Side-chain replacements in a nanobody against a DUF5395 family protein

The target is a DUF5395 family protein from Rhodospirillales, possibly a single domain of it, with the sequence: MKSDIDMIISHDGEKWIARNDSIAVEGRSFPELDANLVESLRESGRYDGSRLTVFMGFDITTIPSWIHQYAPHYFNRYVHVDV

The starting nanobody, numbered sequentially along the chain rather than by an antibody scheme, is: QVQLVESGGGLVQAGGSLRLSCAASGNDFIYLRMGWYRQTPGSQRELVATILAPFLGGAGNTNYVDSVKGRFTISGDNAKNTVYLQMSSLKPEDTAVYYCNLIARSITTGYISDYWGQGTQVTVSS

This is the structural model for those sequences.
């Protein structure tokens, strides 16, 4: 699947953080993270009227080892937004 | 299609109270966040308050702009698919059109979208 926006996602022990060179958003859950992503994209003004696919890629080596116990496979995710 | 209907606006004296309501309707959506924004002529819309997962019950996560903290309270009513803004200790500077906002995921398409109501006027006289 092709993405329009690529981001890196991590967890700081309290919340999820998704970021790239242009955007940074946070959320204590994926639903919260995704709502904040839509708001951030809307506020930027760059994507009005666009359907976008956002790829959030994990680097497993940057995620605390206790997360590995709960998710033994990839945390990569695609988020589809209609800005 | 999602529809948002605001109500509860009006004219009130400084120090008074109003309760705004936003009834959300629409099939096949998961509601992620609702909120209230306000706008005066010649200005951009300003965030007032948000509530995450407004219809799950229990204490939702709320956020407020500093100028309304301690005076405004956002809450949800799961049974009515309705979000409220209880506004107390109103000041003339709270005069604005208040807009309901919803961020929701379509179950059918999976896309997350942003929706707005038509707005309700709040006027606070000195």
């Amino acid at each position: 699947m092709k993405s329009d926006i690529d981001m890196i996602i991590s967890h700081d022990g309290e919340k999820w953080i998704a970021r790239n060179d242009s955007i940074a958003v946070e959320g204590r859950s994926f639903p919260e993270l995704d709502a904040n992503l839509v708001e951030s994209l809307r506020e930027s003004g760059r994507y009005d009227g666009s359907r976008l696919t956002v790829f959030m890629g994990f680097d497993i080596t940057t995620i605390p080892s206790w997360i590995h116990q709960y998710a033994p496979h990839y945390f990569n995710r695609y988020v589809h937004v209609d800005v | 299609q999602v529809q948002l209907v605001e109500s509860g606006g009006g004219l009130v004296q400084a120090g008074g109270s109003l309760r705004l309501s936003c009834a959300a309707s629409g099939n096949d959506f998961i509601y992620l966040r609702m909120g209230w924004y306000r706008q005066t002529p010649g200005s951009q819309r300003e965030l007032v308050a948000t509530i995450l997962a407004p219809f799950l019950g229990g204490a939702g996560n709320t956020n407020y702009v500093d100028s309304v903290k301690g005076r405004f309270t956002i809450s949800g009513d799961n049974a009515k698919n309705t979000v409220y803004l209880q506004m107390s200790s109103l000041k003339p500077e709270d005069t604005a059109v208040y807009y309901c906002n919803l961020i929701a995921r379509s179950i059918t398409t999976g896309y997350i979208s942003d929706y707005w109501g038509q707005g309700t006027q709040v006027t606070v006289s000195s």

Every structure and outcome here is a computed prediction, and none is a laboratory measurement.

1. The first candidate makes the replacement L32Y in CDR1, where the binder's leucine only grazes Pro31 and Ala35 on a target helix. The change is predicted to strengthen binding, and this design becomes the baseline. Tyr32 lies against target Pro31 and Asp34, so the ring probably covers surface that leucine can hardly reach, helped by the affinity of aromatic faces for proline. In CDR3, the binder's Ser113 gains contact with target Asp82 and a hydrogen bond to its backbone, while the binder's Asp114 stops packing against target Arg42.

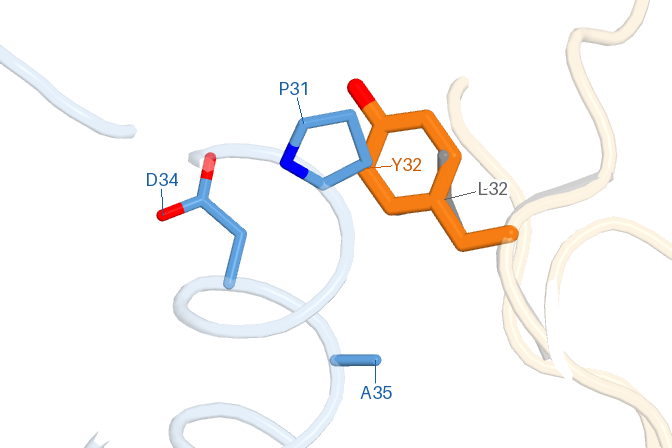
The L32Y replacement near target Pro31, Asp34 and Ala35, with the old side chain in gray, the new one in orange and target residues in blue. Dashes in these pictures mark polar contacts in a single prediction; the text goes by what most predictions agree on, which may be fewer bonds.

2. L52N alters CDR2, where the binder's Leu52 rests against target Glu32. Predicted binding is much weaker, and the baseline stands. The candidate has no reliable binding orientation, so its contacts cannot be read. Asparagine is close to leucine in size but polar, and it may provide less cover for the hydrocarbon part of the glutamate, although one prediction cannot establish this.

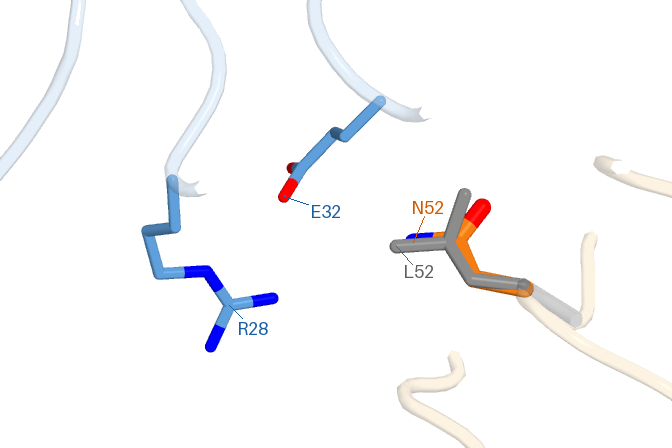
L52N superimposed on the baseline pose, with target Arg28 and Glu32.

3. G110F adds an aromatic ring to CDR3 at a glycine that only brushes target His80. This candidate is expected to be a much weaker binder and is set aside. Phe110 makes no more of His80 than glycine does, the nanobody shifts on the target, and its Ser113 loses both the packing and the hydrogen bond with target Asp82. In this setting the ring may disturb the neighbouring stretch of loop while adding little contact of its own.

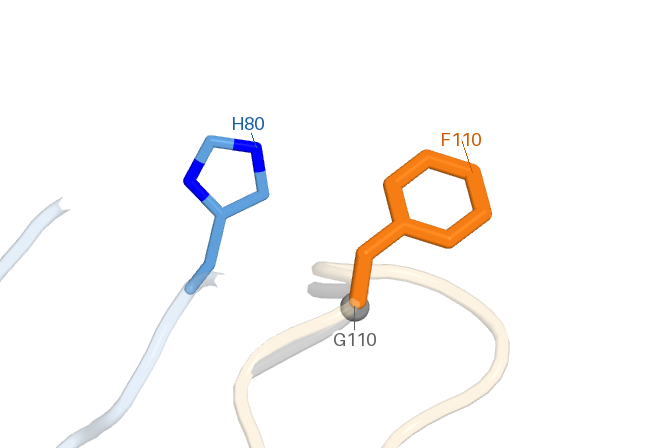
Close-up of G110F beside target His80.

4. S113R+D114S changes adjacent CDR3 residues. In the baseline, Ser113 touches target Asp82 and hydrogen-bonds to its backbone, while Asp114 lies against target Val38 and forms a salt bridge with Arg42. The predicted effect is positive, and both replacements pass into the new baseline. Arg113 packs against Asp82 without the hydrogen bond, and Ser114 has only marginal contact with Val38 and Asp82. The salt bridge to Arg42 is gone, as is one between binder Arg33 and target Glu39, but the framework moves into play, with Tyr37 packing against Glu39 and Trp116 against Arg42. Closer framework contact, or a more positive loop near acidic target residues, could account for the gain. Neither replacement can be credited separately.

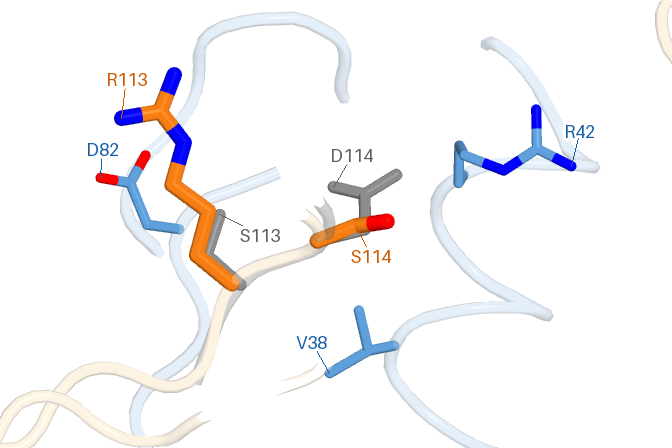
The S113R+D114S pair with target Val38, Arg42 and Asp82.

5. I103L exchanges one isomer for another at a CDR3 position that sits against Ala35 and Val38 of the target helix. It is predicted to weaken binding severely, so Ile103 stays. No dependable arrangement of the complex emerges. Since size and hydrophobicity are nearly unchanged, shape is the likely cause: isoleucine branches next to the backbone and leucine one carbon further out, which may spoil a close fit against these small nonpolar side chains.

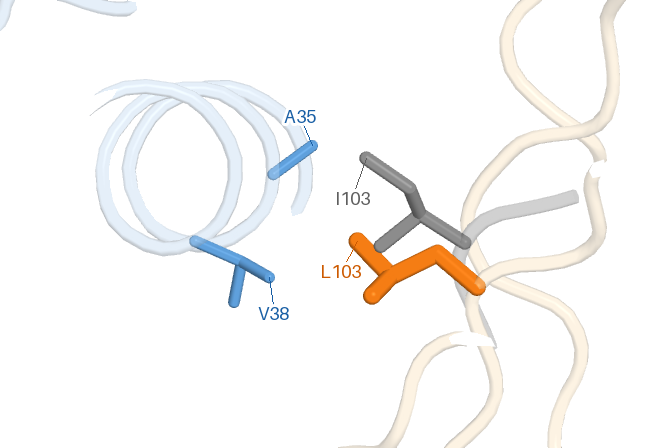
Close-up of I103L with target Ala35 and Val38.

6. G110F is now applied to the baseline containing Arg113 and Ser114, in which Gly110 still has only faint contact with target His80. Predicted binding is essentially unchanged, and the glycine is retained. Phe110 again does little more than brush the histidine. The contrast with candidate 3 may arise because this baseline has no Ser113 hydrogen bond to lose, or it may reflect variability in the predictions. In neither background does the ring find a useful contact.

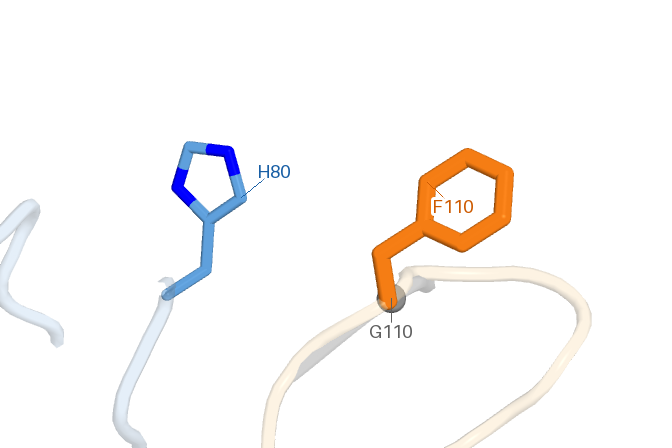
G110F and target His80, shown for candidate 6.

7. D28G+L52N combines a change at the binder's Asp28, a CDR1 residue with no consistent target contact, with replacement of the leucine that meets target Glu32. A much weaker binder is expected, and neither change is kept. Gly28 also lacks steady contact, and Asn52 only skims Glu32. The nanobody moves, losing the packing of its Tyr37 against target Glu39 and the hydrogen bond from its Gly60 backbone to target Arg28. The result resembles candidate 2 and suggests that Leu52 helps to steady the pose, though extra CDR1 flexibility from the glycine could contribute.

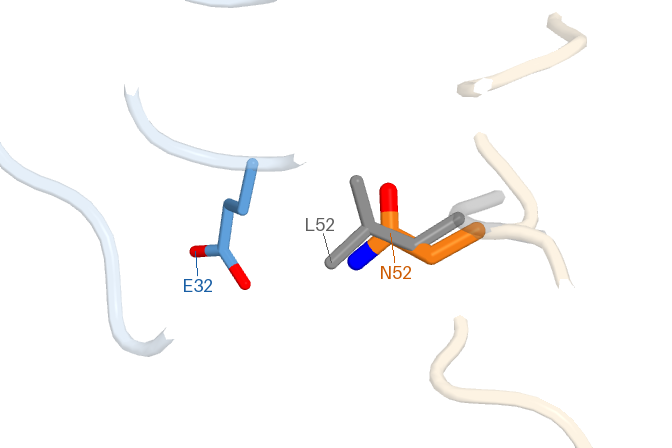
The L52N replacement of candidate 7 beside target Glu32.

8. I103Y puts an aromatic residue in place of the CDR3 isoleucine that contacts target Ala35 and Val38. The predicted effect is strongly negative, leaving the baseline as it is. The binding orientation becomes too uncertain to interpret. Tyrosine may simply be too large to sit against the helix here, and together with the leucine result this points to a site that is selective for isoleucine's particular shape.

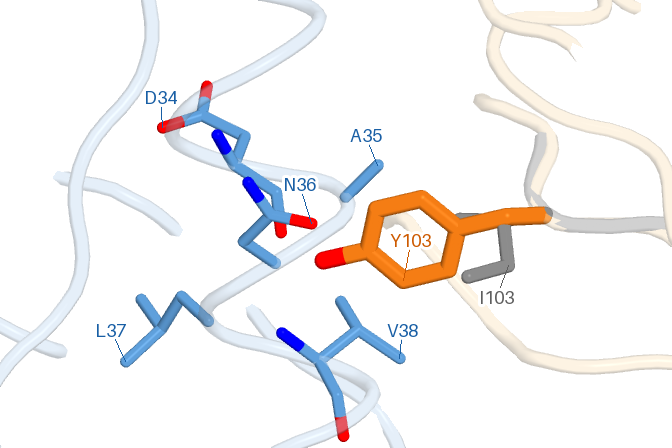
I103Y laid over the baseline pose, with target Asp34, Ala35, Asn36, Leu37 and Val38.

9. Y111M replaces the CDR3 tyrosine that spreads across Arg51, His80, Val81 and Asp82 on the target's strands. Predicted binding is far weaker, and the tyrosine is kept. Met111 reaches the same residues. Elsewhere, binder Asn61 gains a hydrogen bond to target Arg28, and binder Tyr37 no longer packs against target Glu39. These changes do not readily explain so large a loss. A flat, rigid ring plausibly complements this surface better than a flexible chain, even when both have the same neighbours.

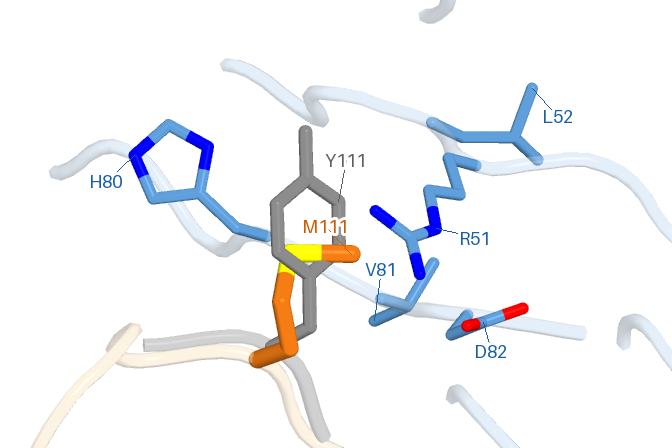
Y111M among target Arg51, Leu52, His80, Val81 and Asp82.

10. Y32W enlarges the CDR1 ring that lies against target Pro31 and Asp34. The replacement is predicted to weaken binding greatly and is not adopted. The candidate yields no trustworthy placement on the target. Since tyrosine does better here than either leucine or tryptophan, the site appears to suit a single ring. The indole may be too wide, or the tyrosine hydroxyl may matter.

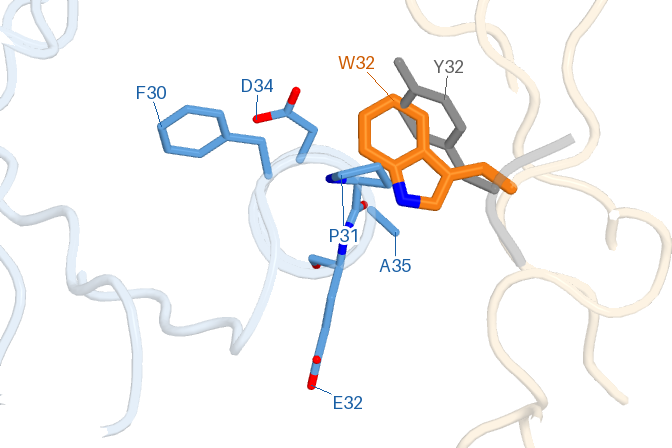
Y32W superimposed on the baseline pose, with target Phe30, Pro31, Glu32, Asp34 and Ala35.

11. S114A removes the hydroxyl from a CDR3 serine that is in only light contact with target Val38 and Asp82. The predicted effect is neutral, and Ser114 remains. Ala114 keeps a slight touch on Val38 alone. The hydroxyl therefore seems to contribute little, and either small residue serves.

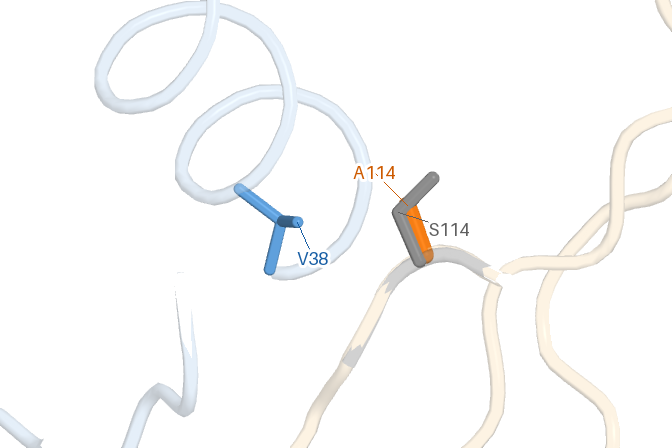
Close-up of S114A next to target Val38.

12. A53G+F55D alters two CDR2 residues, neither of which has a stable contact with the target. This candidate is expected to be a weaker binder, so the baseline is unchanged. Gly53 and Asp55 make no stable contact either, and the interface offers no direct explanation. Added flexibility, loss of a ring that supports the loop, or extra negative charge near an acidic target could each be responsible.

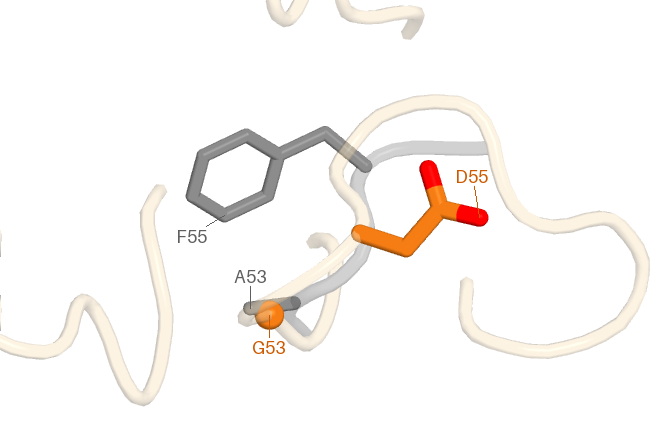
The A53G+F55D pair, with no target residue close enough to be drawn.

13. L52N+T108E replaces the binder leucine that leans on target Glu32, together with a CDR3 threonine that has no lasting target contact. Predicted binding is about the same, and the pair is not carried forward. Asn52 again only skims Glu32, and Glu108 finds no steady partner. The contacts do not show why this candidate escapes the losses of candidates 2 and 7. Glu108 may compensate indirectly, or the pose with Asn52 may be marginal and vary between predictions. Leucine thus appears to be the safer residue, without being indispensable.

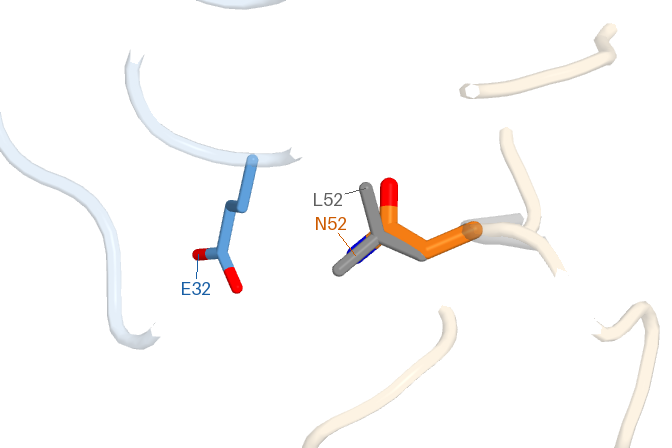
The L52N replacement of candidate 13 with target Glu32.

14. I112Y+S114H introduces two rings into CDR3. The binder's Ile112 packs against target Asp34 and Val38 while its backbone hydrogen-bonds to the backbone of target His80 and Asp82, and its Ser114 lightly touches Val38 and Asp82. The pair is predicted to weaken binding sharply and is discarded. No well-defined complex results. Ile112 bridges the target's helix and strand, so added bulk there or at nearby position 114 could push the paired backbones apart, but the two effects cannot be separated.

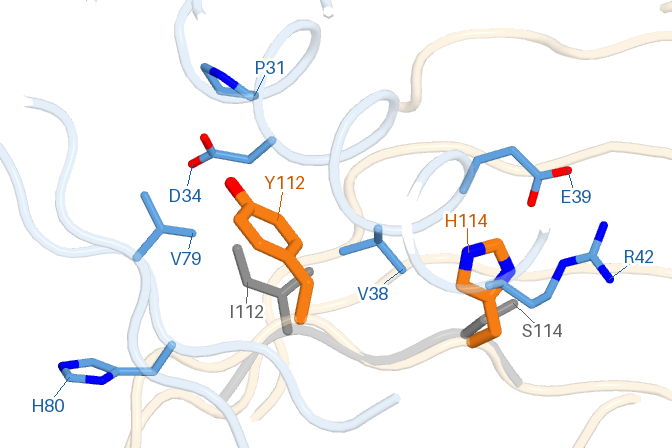
I112Y+S114H laid over the baseline pose, with target Pro31, Asp34, Val38, Glu39, Arg42, Val79 and His80.

15. G110H+Y111E changes the CDR3 glycine at the edge of target His80 and the tyrosine covering target Arg51, His80, Val81 and Asp82. Predicted binding is much weaker, and the baseline holds. The nanobody has no convincing position on the target. Loss of the tyrosine ring is a plausible cause, given candidate 9, and glutamate would also bring negative charge close to Asp82. A contribution from His110 cannot be excluded.

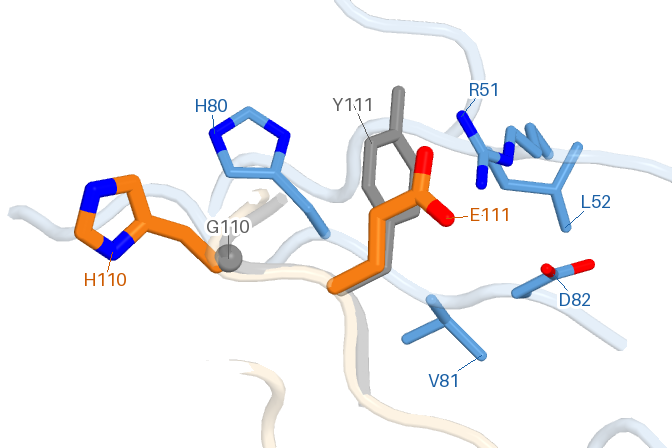
G110H+Y111E superimposed on the baseline pose, with target Arg51, Leu52, His80, Val81 and Asp82.

16. G110S+I112P replaces the same glycine beside target His80, along with the isoleucine that contacts target Asp34 and Val38 and pairs with the backbone of His80 and Asp82. The predicted effect is strongly negative, and neither replacement is retained. The binding orientation is again unresolved. Proline has no backbone amide hydrogen to donate and restricts the chain's geometry, so it would probably disrupt the strand-like pairing, although it is not tested apart from Ser110.

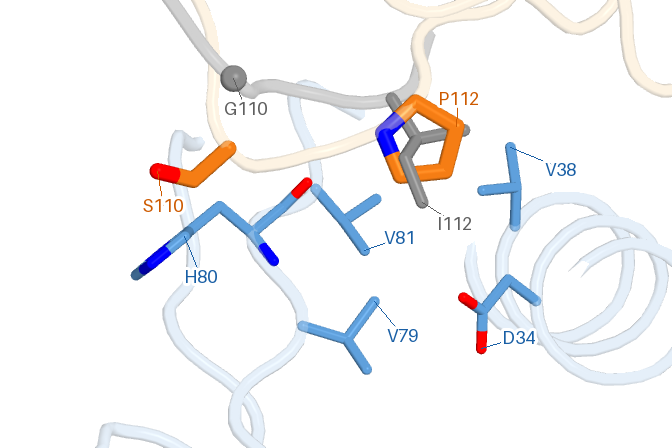
G110S+I112P laid over the baseline pose, with target Asp34, Val38, Val79, His80 and Val81.

The best design overall is candidate 4, which carries L32Y+S113R+D114S. It is expected to be a much stronger binder than the starting nanobody, with moderate confidence in the predicted interface. Its sequence is: QVQLVESGGGLVQAGGSLRLSCAASGNDFIYYRMGWYRQTPGSQRELVATILAPFLGGAGNTNYVDSVKGRFTISGDNAKNTVYLQMSSLKPEDTAVYYCNLIARSITTGYIRSYWGQGTQVTVSS

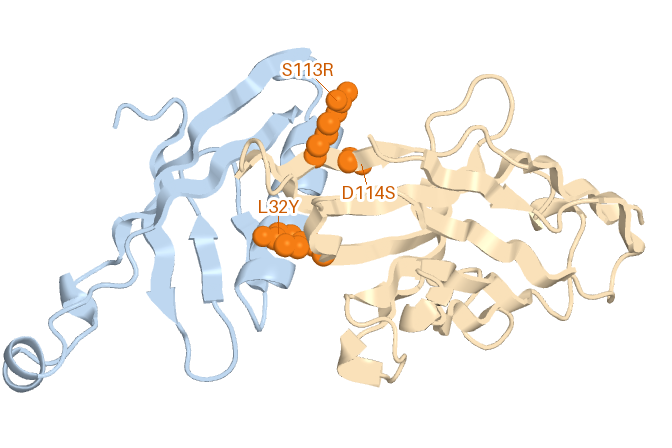
The final complex, with the target in pale blue, the binder in pale orange and the side chains that differ from the start as orange spheres.

For this target, the predictions favor a binder whose CDR3 engages both the helix around Asp34 to Val38 and the strand at His80 to Asp82. They favor isoleucine at binder position 103 against target Ala35 and Val38, and tyrosine at 111 across target Arg51, His80, Val81 and Asp82. The binder's Ile112 appears to join the two surfaces, with an aliphatic side chain on the helix and a backbone free to pair with the strand. Arginine at 113 beside target Asp82 is favored in combination with a small residue at 114, where serine and alanine perform alike.

Around this core, the favored binder has tyrosine at 32 against target Pro31 and Asp34 and, less certainly, leucine at 52 against Glu32. Its Arg33 rests on target Ala35, and its framework supplies Tyr37 to Glu39, Trp116 to Arg42 and the Gly60 backbone to Arg28. Close packing seems to matter more than preserving the starting salt bridges to target Glu39 and Arg42.

The predictions argue against tryptophan at binder position 32, leucine or tyrosine at 103, and loss of the ring at 111. On the evidence of paired replacements only, they also disfavor proline at 112, added bulk at 112 and 114, and A53G+F55D in CDR2. No side chain tried at position 110 brings a predicted benefit over glycine.